# Side-chain swaps in a minibinder against a DUF3892 protein

The target was a DUF3892 domain-containing protein from Gammaproteobacteria.

Target sequence: MADFYISGIRRDNAGQHIQYVKIIKAGNGGKDASINSRQFVAELINAGKTSFQTITYVNDKWVYGAMVHVIDGIYLTTDPNDTKRDNLGNLPTF

Starting minibinder: SEEEESLSPIEMSKRMLRIIRHGLKRGKSEKEIMDTVFDNLPPSFAKLYRKQFEHLLAFAKAEQQ

The predicted pose of the binder on its target:
């Protein structure tokens, strides 16, 4: 469905903003994950050519989550009706 | 190579982190690592990838500590 999947987050030292995300290809079991800054992902989404969806590993299966959007130009969120920044659900931290 | 000519931004970012990690492990300077990453890249890539390089360099340095 999406071009890429976000499977994990790393917040800044203050625990406030997502600083990095882990990105995987579907069907790869988490192998060859890439680490990307939030700003890089936001720039790709804003360019209109790359889509991202969250993904979680639950009960031994990968479960597709929500499409990722940009708010305020540089923050990521999955809630289409929520203005909260840096909210990708309950992704594991790395 | 063909991979370089067809790399998506995400795959370029993956290549970038691999170069950074390798260079840090071998004691290369940050300038040497940057030169390797950006060698032969078109100037149009600098805006998108320069900030990402800085973020990934910081990430990789934190991994080494």
């Amino acid at each position: 469905m999406a071009d890429f999947y976000i499977s994990g987050i790393r917040r800044d030292n203050a625990g406030q903003h997502i600083q990095y995300v882990k990105i995987i290809k579907a069907g790869n079991g988490g192998k060859d994950a890439s680490i990307n800054s939030r700003q890089f992902v936001a720039e790709l989404i804003n360019a209109g050519k790359t889509s991202f969806q969250t993904i979680t590993y639950v009960n031994d299966k990968w479960v597709y989550g929500a499409m990722v959007h940009v708010i305020d130009g540089i923050y990521l969120t999955t809630d289409p009706n929520d203005t909260k920044r840096d909210n990708l659900g309950n992704l594991p931290t790395f | 190579s063909e991979e370089e000519e067809s790399l998506s931004p995400i795959e370029m970012s993956k290549r970038m982190l691999r170069i950074i990690r390798h260079g840090l492990k071998r004691g290369k300077s940050e300038k040497e690592i940057m030169d390797t990453v950006f060698d032969n890249l078109p100037p149009s890539f600098a805006k998108l990838y320069r900030k990402q390089f800085e973020h990934l360099l910081a990430f990789a340095k934190a991994e080494q500590q």

Every structure and binding outcome described here was predicted by computation, and none was measured.

## 1. Leu41→Ile

Predicted affinity rose with Leu41→Ile, and the variant became the working design. Neither side chain at this binder loop position made steady contact with the target, so the contacts did not explain the gain. The β-branched isoleucine may have restricted the loop's shape.

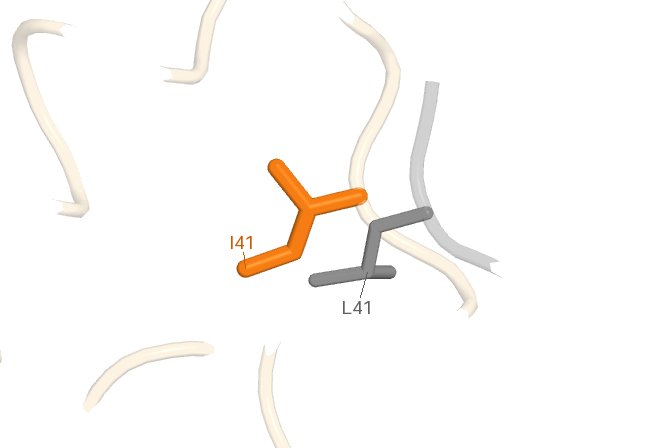
Leu41→Ile, with the old side chain gray and the new one orange; target residues, blue in close-ups, are too distant to appear here. Dashes in these pictures mark polar contacts in a single prediction; a bond that most other predictions lack is treated as absent in the text.

## 2. Leu56→Phe

Leu56→Phe was predicted to weaken binding greatly and was discarded. The leucine, in helix 3, had rested against target Ile35, whereas the variant could not be placed reliably on the target. The rigid ring was probably too large for the space.

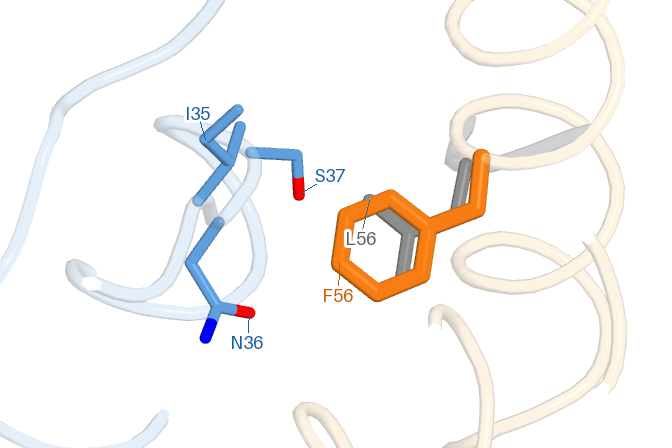
Leu56→Phe beside target Ile35, Asn36 and Ser37.

## 3. Glu30→Lys

Glu30→Lys left predicted affinity about the same and was not kept. This helix 2 position had no lasting target contact with either residue, which may explain why it tolerated a charge reversal.

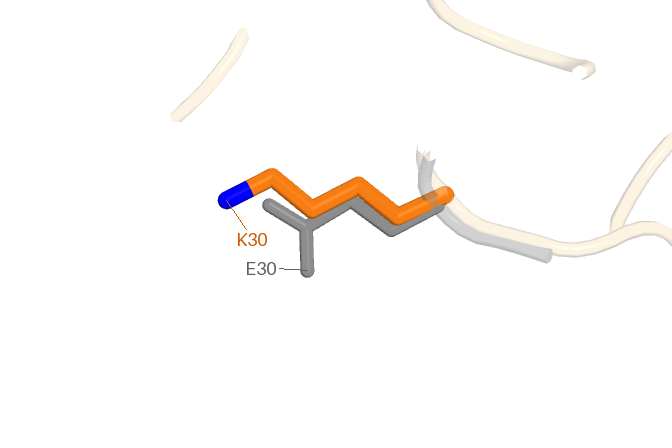
Glu30→Lys, with no target residue near enough to be shown.

## 4. Phe59→Ile

With Phe59→Ile, predicted affinity fell sharply, so phenylalanine stayed. Its ring, on helix 3, had nestled among target Arg10, Tyr20, Ile35 and Phe94, and no dependable binding arrangement emerged without it. Isoleucine is also hydrophobic, but likely lacked the reach and flat face to span this patch.

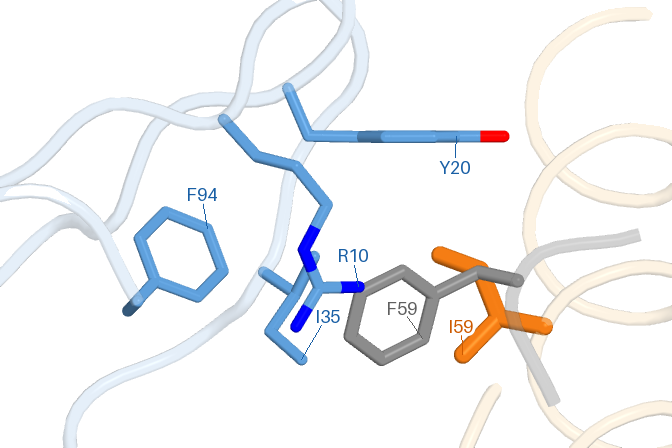
Phe59→Ile among target Arg10, Tyr20, Ile35 and Phe94.

## 5. His55→Asp

The His55→Asp swap made little difference to predicted binding and was set aside. In helix 3, aspartate preserved both the backbone hydrogen bond to target Tyr20 and the hydrogen bond to target Ser37. It gave up packing against target Gln39, a contact that therefore appeared dispensable.

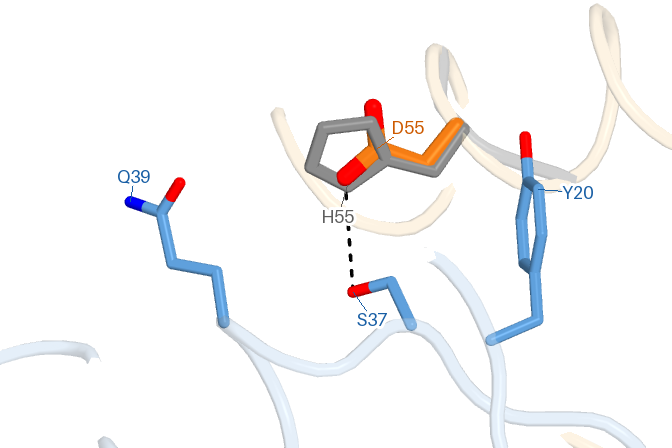
His55→Asp with target Tyr20, Ser37 and Gln39.

## 6. Gln52→Glu

Gln52→Glu was predicted to strengthen binding and joined the working design. Like glutamine, the helix 3 glutamate hydrogen-bonded to target Asn36 and to the side chain and backbone of target Ser37. It remained against target Phe40 and now also pressed against Ser37. A carboxylate has nearly the shape of an amide but accepts hydrogen bonds more strongly, which plausibly suited this cluster of donors.

The gain came even though binder Ser13 and Leu56 lost their packing with target Phe40 and Ile35, respectively, and binder Glu11 came near the similarly charged target Asp32.

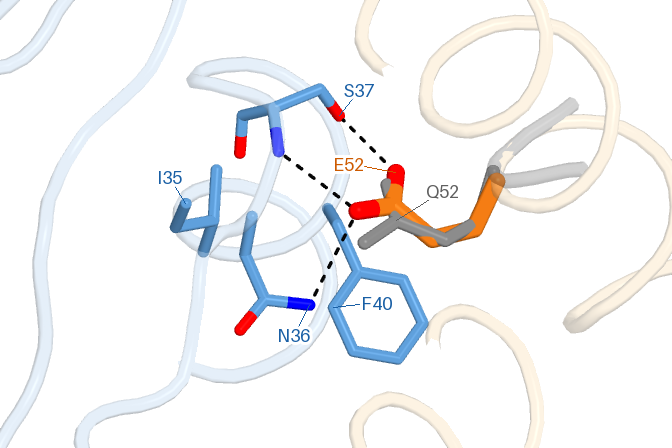
Gln52→Glu next to target Ile35, Asn36, Ser37 and Phe40.

## 7. Ile10→Met/Lys14→Ile/Glu52→Arg/Phe59→Leu

Predicted affinity fell steeply with Ile10→Met/Lys14→Ile/Glu52→Arg/Phe59→Leu, and the set was dropped. No reliable complex was obtained. In the working design, helix 1 had placed Ile10 against target Phe4, Ile23, Leu44 and Phe52, while binder Lys14 had formed a salt bridge with target Asp32 and a hydrogen bond to its backbone.

Methionine stayed hydrophobic, but an isoleucine side chain could make neither of lysine's bonds. In helix 3, arginine put a long donor in place of the acceptor Glu52, and leucine removed the Phe59 ring. Any of these could have contributed.

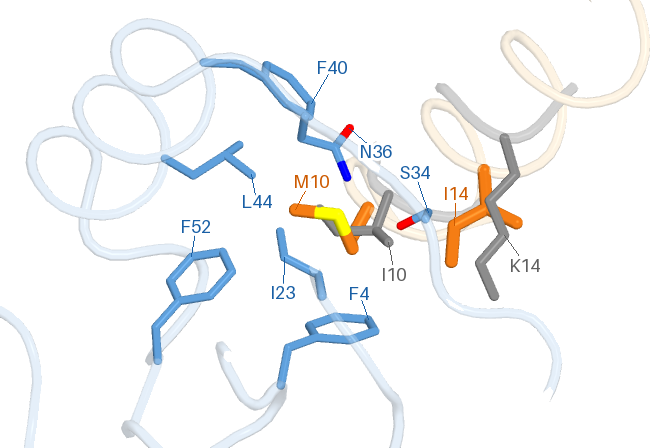
Ile10→Met/Lys14→Ile with target residues including Phe4, Ile23, Ser34, Leu44 and Phe52.

## 8. Leu7→Glu/Leu48→Asp/Glu52→Gln/Phe59→Tyr

Together, Leu7→Glu/Leu48→Asp/Glu52→Gln/Phe59→Tyr were predicted to weaken binding severely, and none was retained. Binder Leu48, in helix 3, had leaned on target Phe40, but aspartate only grazed target Glu43, trading a hydrophobic contact for possible repulsion. Binder Gln52 kept its hydrogen bonds but undid the favorable swap of trial 6.

Binder Tyr59 met the same target residues as phenylalanine, and position 7 in helix 1 had no steady partner before or after. Positions 48 and 52 were thus plausible causes, although the loss could not be apportioned.

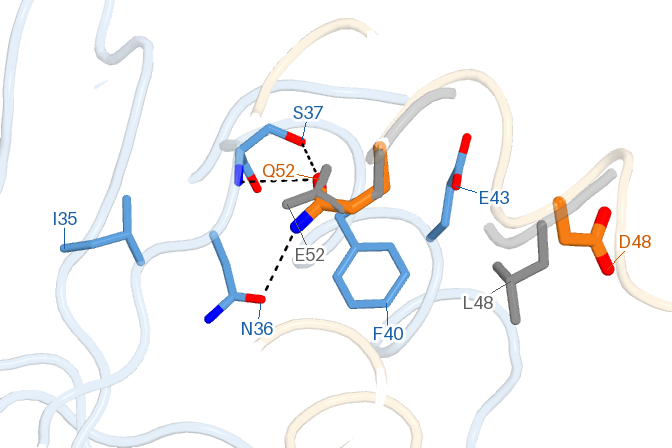
Leu48→Asp/Glu52→Gln near target Ile35, Asn36, Ser37, Phe40 and Glu43.

## 9. Ala62→Glu

Predicted affinity held roughly steady with Ala62→Glu, and the working design was unchanged. Alanine, late in helix 3, had no consistent target contact, whereas glutamate formed a salt bridge with target Arg10. Ion pairs at an interface rim often yield little because water competes for both charges, which may have applied here.

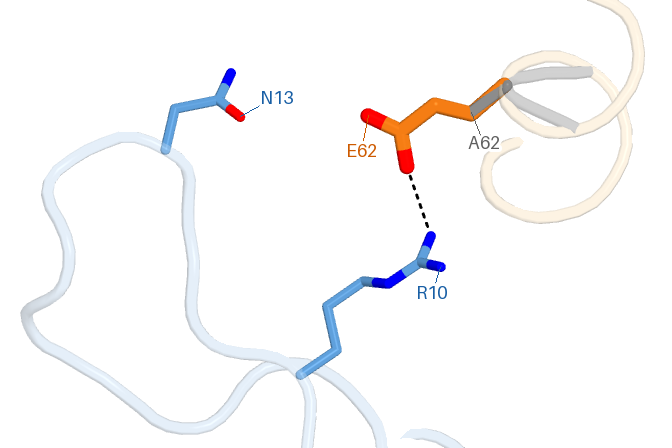
Ala62→Glu with target Arg10 and Asn13.

## 10. His55→Tyr

His55→Tyr had no clear effect on predicted binding and was not adopted. Tyrosine kept the backbone hydrogen bond to target Tyr20, still lay against target Ser37 and Gln39, and added a hydrogen bond to the latter. Meanwhile, a salt bridge between binder Lys51 and target Glu43 disappeared, possibly offsetting the new bond.

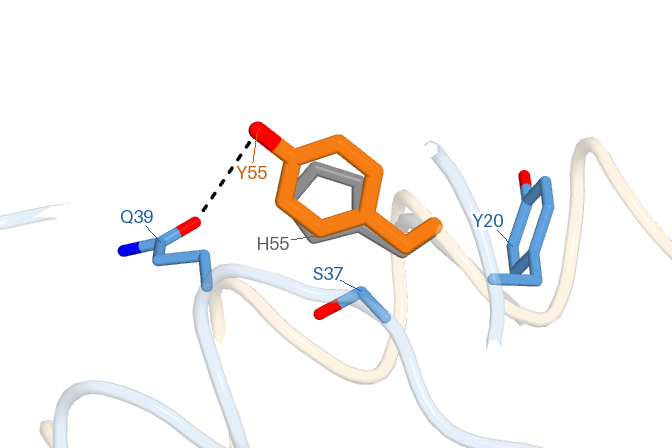
His55→Tyr beside target Tyr20, Ser37 and Gln39.

## 11. Lys14→Tyr/Leu48→Trp/His55→Leu/Phe59→Asp

A large fall in predicted affinity followed Lys14→Tyr/Leu48→Trp/His55→Leu/Phe59→Asp, and the variant was rejected. Its placement on the target was uncertain. The swaps removed the charge paired with target Asp32, added bulk beside target Phe40, made binder position 55 nonpolar and replaced the Phe59 ring with a small acid. Given trial 4, the last was a likely contributor, though it was not isolated.

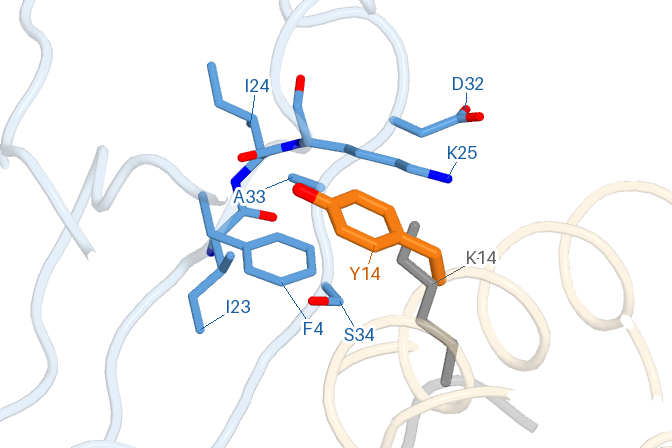
Lys14→Tyr with target residues including Phe4, Lys25, Asp32 and Ser34.

## 12. Ala58→Trp

Ala58→Trp was predicted to weaken binding markedly, so alanine remained. In helix 3 it had only brushed target Tyr20. Tryptophan found no steady partner, and binder Lys51 lost its salt bridge to target Glu43. The bulky indole may have failed to fit and forced the binder to sit differently.

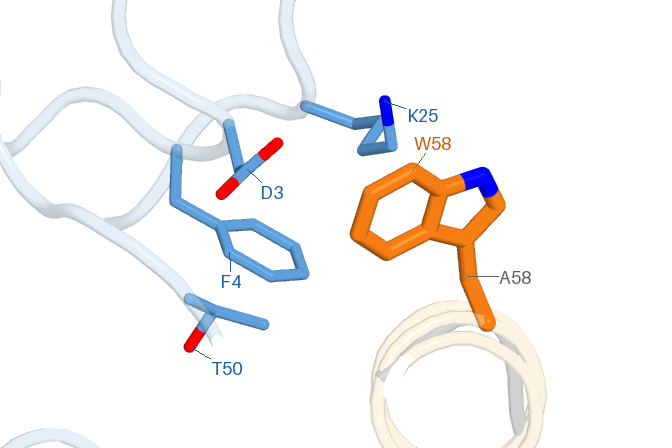
Ala58→Trp, with the previous binder superimposed on the new pose and target Asp3, Phe4, Lys25 and Thr50 shown.

## 13. Lys51→Arg

Predicted affinity was essentially unchanged by Lys51→Arg, which was not carried forward. Both helix 3 side chains formed a salt bridge with target Glu43, suggesting that either positive group served.

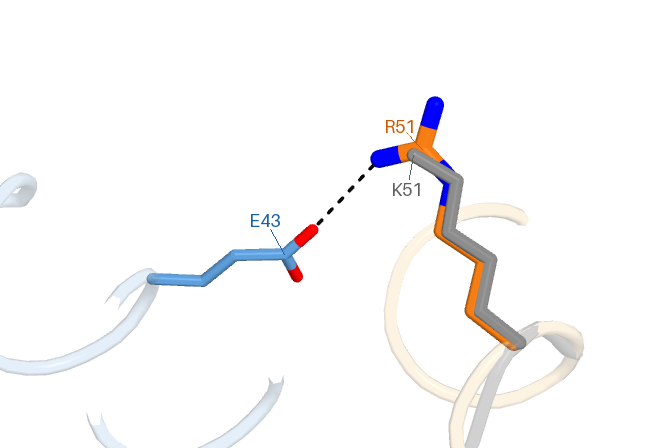
Lys51→Arg with target Glu43.

## 14. Pro9→Leu/Tyr49→Met/Ala62→Glu/Gln64→Arg

With Pro9→Leu/Tyr49→Met/Ala62→Glu/Gln64→Arg, predicted affinity rose, and all four swaps entered the working design. Binder Pro9 in helix 1 had sat against target Phe40 and Leu44, and binder Tyr49 in helix 3 against that same Phe40. Their replacements only skimmed these residues. Binder Glu62 paired with target Arg10, as it had without benefit in trial 9, and position 64 still lacked a steady contact.

Elsewhere, the start of helix 1 engaged: binder Glu2 met target Lys49, and binder Ser6 hydrogen-bonded to target Thr50. However, binder Glu3 approached the like-charged target Asp3, and binder Ile10 left target Phe52. Removing the rigid proline may have let helix 1 settle differently, but no single swap could be credited.

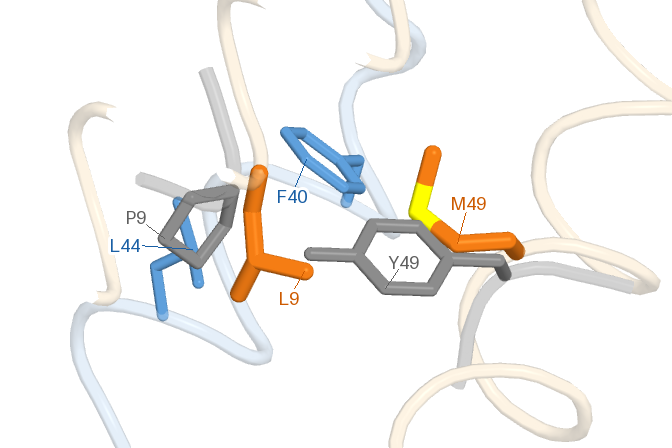
Pro9→Leu/Tyr49→Met near target Phe40 and Leu44.

## 15. Leu7→Val

Leu7→Val produced no appreciable change in predicted affinity, and leucine was kept. By now this helix 1 residue lay against target Phe4 and Lys25, of which the shorter valine reached only Phe4. New packing of binder Ile10 with target Ile23, and of binder Met49 with target Phe40, may have compensated.

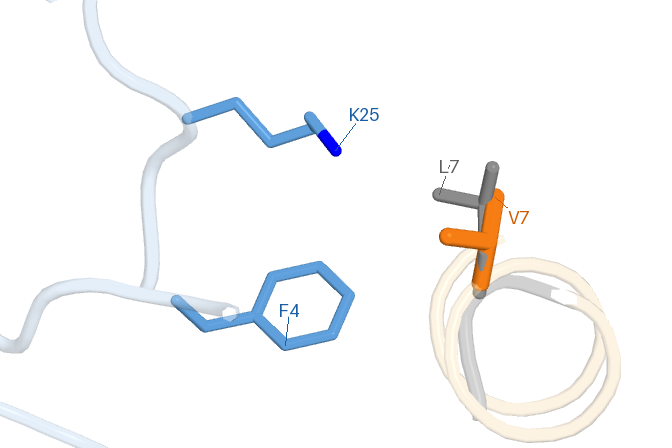
Leu7→Val beside target Phe4 and Lys25.

## 16. Glu62→Ile

Predicted binding stayed about level after Glu62→Ile, leaving the working design as it was. The salt bridge to target Arg10 gave way to a glancing contact. As in trial 9, this ion pair seemed to contribute little.

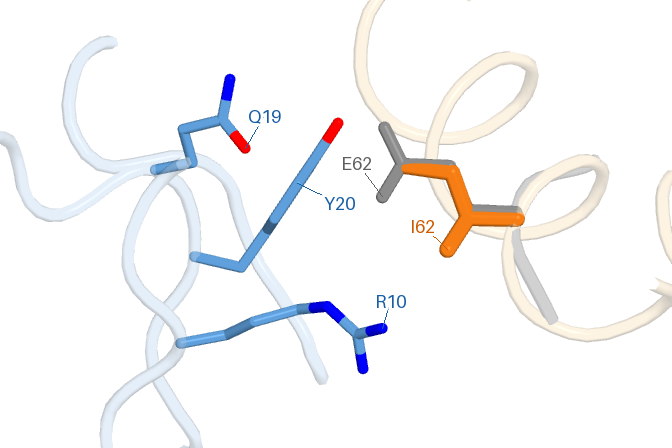
Glu62→Ile with target Arg10, Gln19 and Tyr20.

## 17. Phe59→Gln

Phe59→Gln was predicted to weaken binding greatly and was discarded. Glutamine still touched target Tyr20 but lost the ring's contacts with target Arg10, Ile35 and Phe94. A new salt bridge from binder Glu63 to target Arg10 did not make up the loss. With trial 4, this suggested that the patch needed a broad aromatic surface.

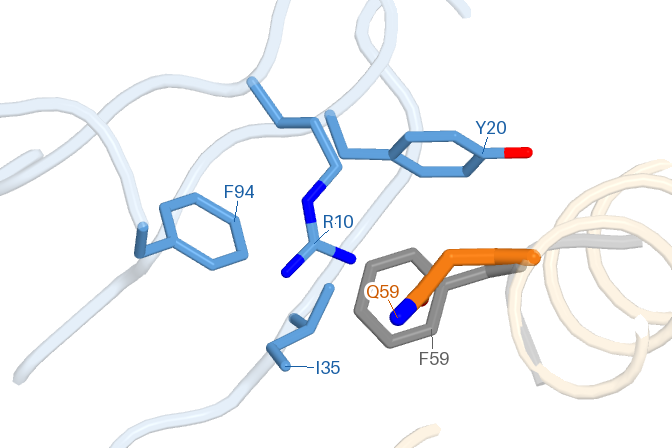
Phe59→Gln among target Arg10, Tyr20, Ile35 and Phe94.

## Final design and predicted preferences

The best design came from trial 14 and carried Pro9→Leu/Leu41→Ile/Tyr49→Met/Gln52→Glu/Ala62→Glu/Gln64→Arg. Its predicted affinity was far above that of the starting minibinder, and its interface was modelled with confidence.

Final sequence: SEEEESLSLIEMSKRMLRIIRHGLKRGKSEKEIMDTVFDNIPPSFAKLMRKEFEHLLAFAKEERQ

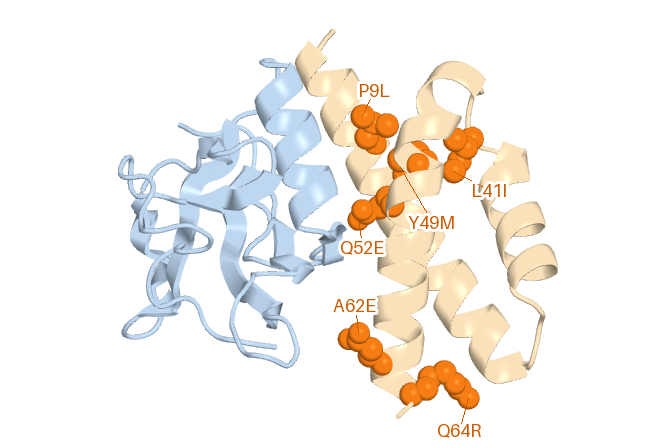
The final complex, with the target pale blue, the binder pale orange and side chains that differ from the start as orange spheres.

The predictions favored an interface built on binder helix 3, with phenylalanine at position 59 against target Arg10, Tyr20, Ile35 and Phe94, and glutamate at position 52 accepting hydrogen bonds from target Asn36 and Ser37. The best design also had hydrophobic residues at binder positions 7 and 10 against target Phe4, at 17 against target Ile35 and at 48 against target Phe40. Binder Ser6, Ser13 and Lys14 supplied polar partners for target Thr50, Asn36 and Asp32, respectively. Of these supporting positions, only 7 was varied alone.

On the binder, position 51 tolerated lysine or arginine, 55 accepted histidine, aspartate or tyrosine, and a salt bridge from 62 added little on its own. The predictions argued against removing the ring at 59 or placing bulky aromatics at 56 or 58. Less certainly, since the evidence came from combined swaps, they disfavored aspartate or tryptophan at 48, arginine at 52 and the loss of Lys14.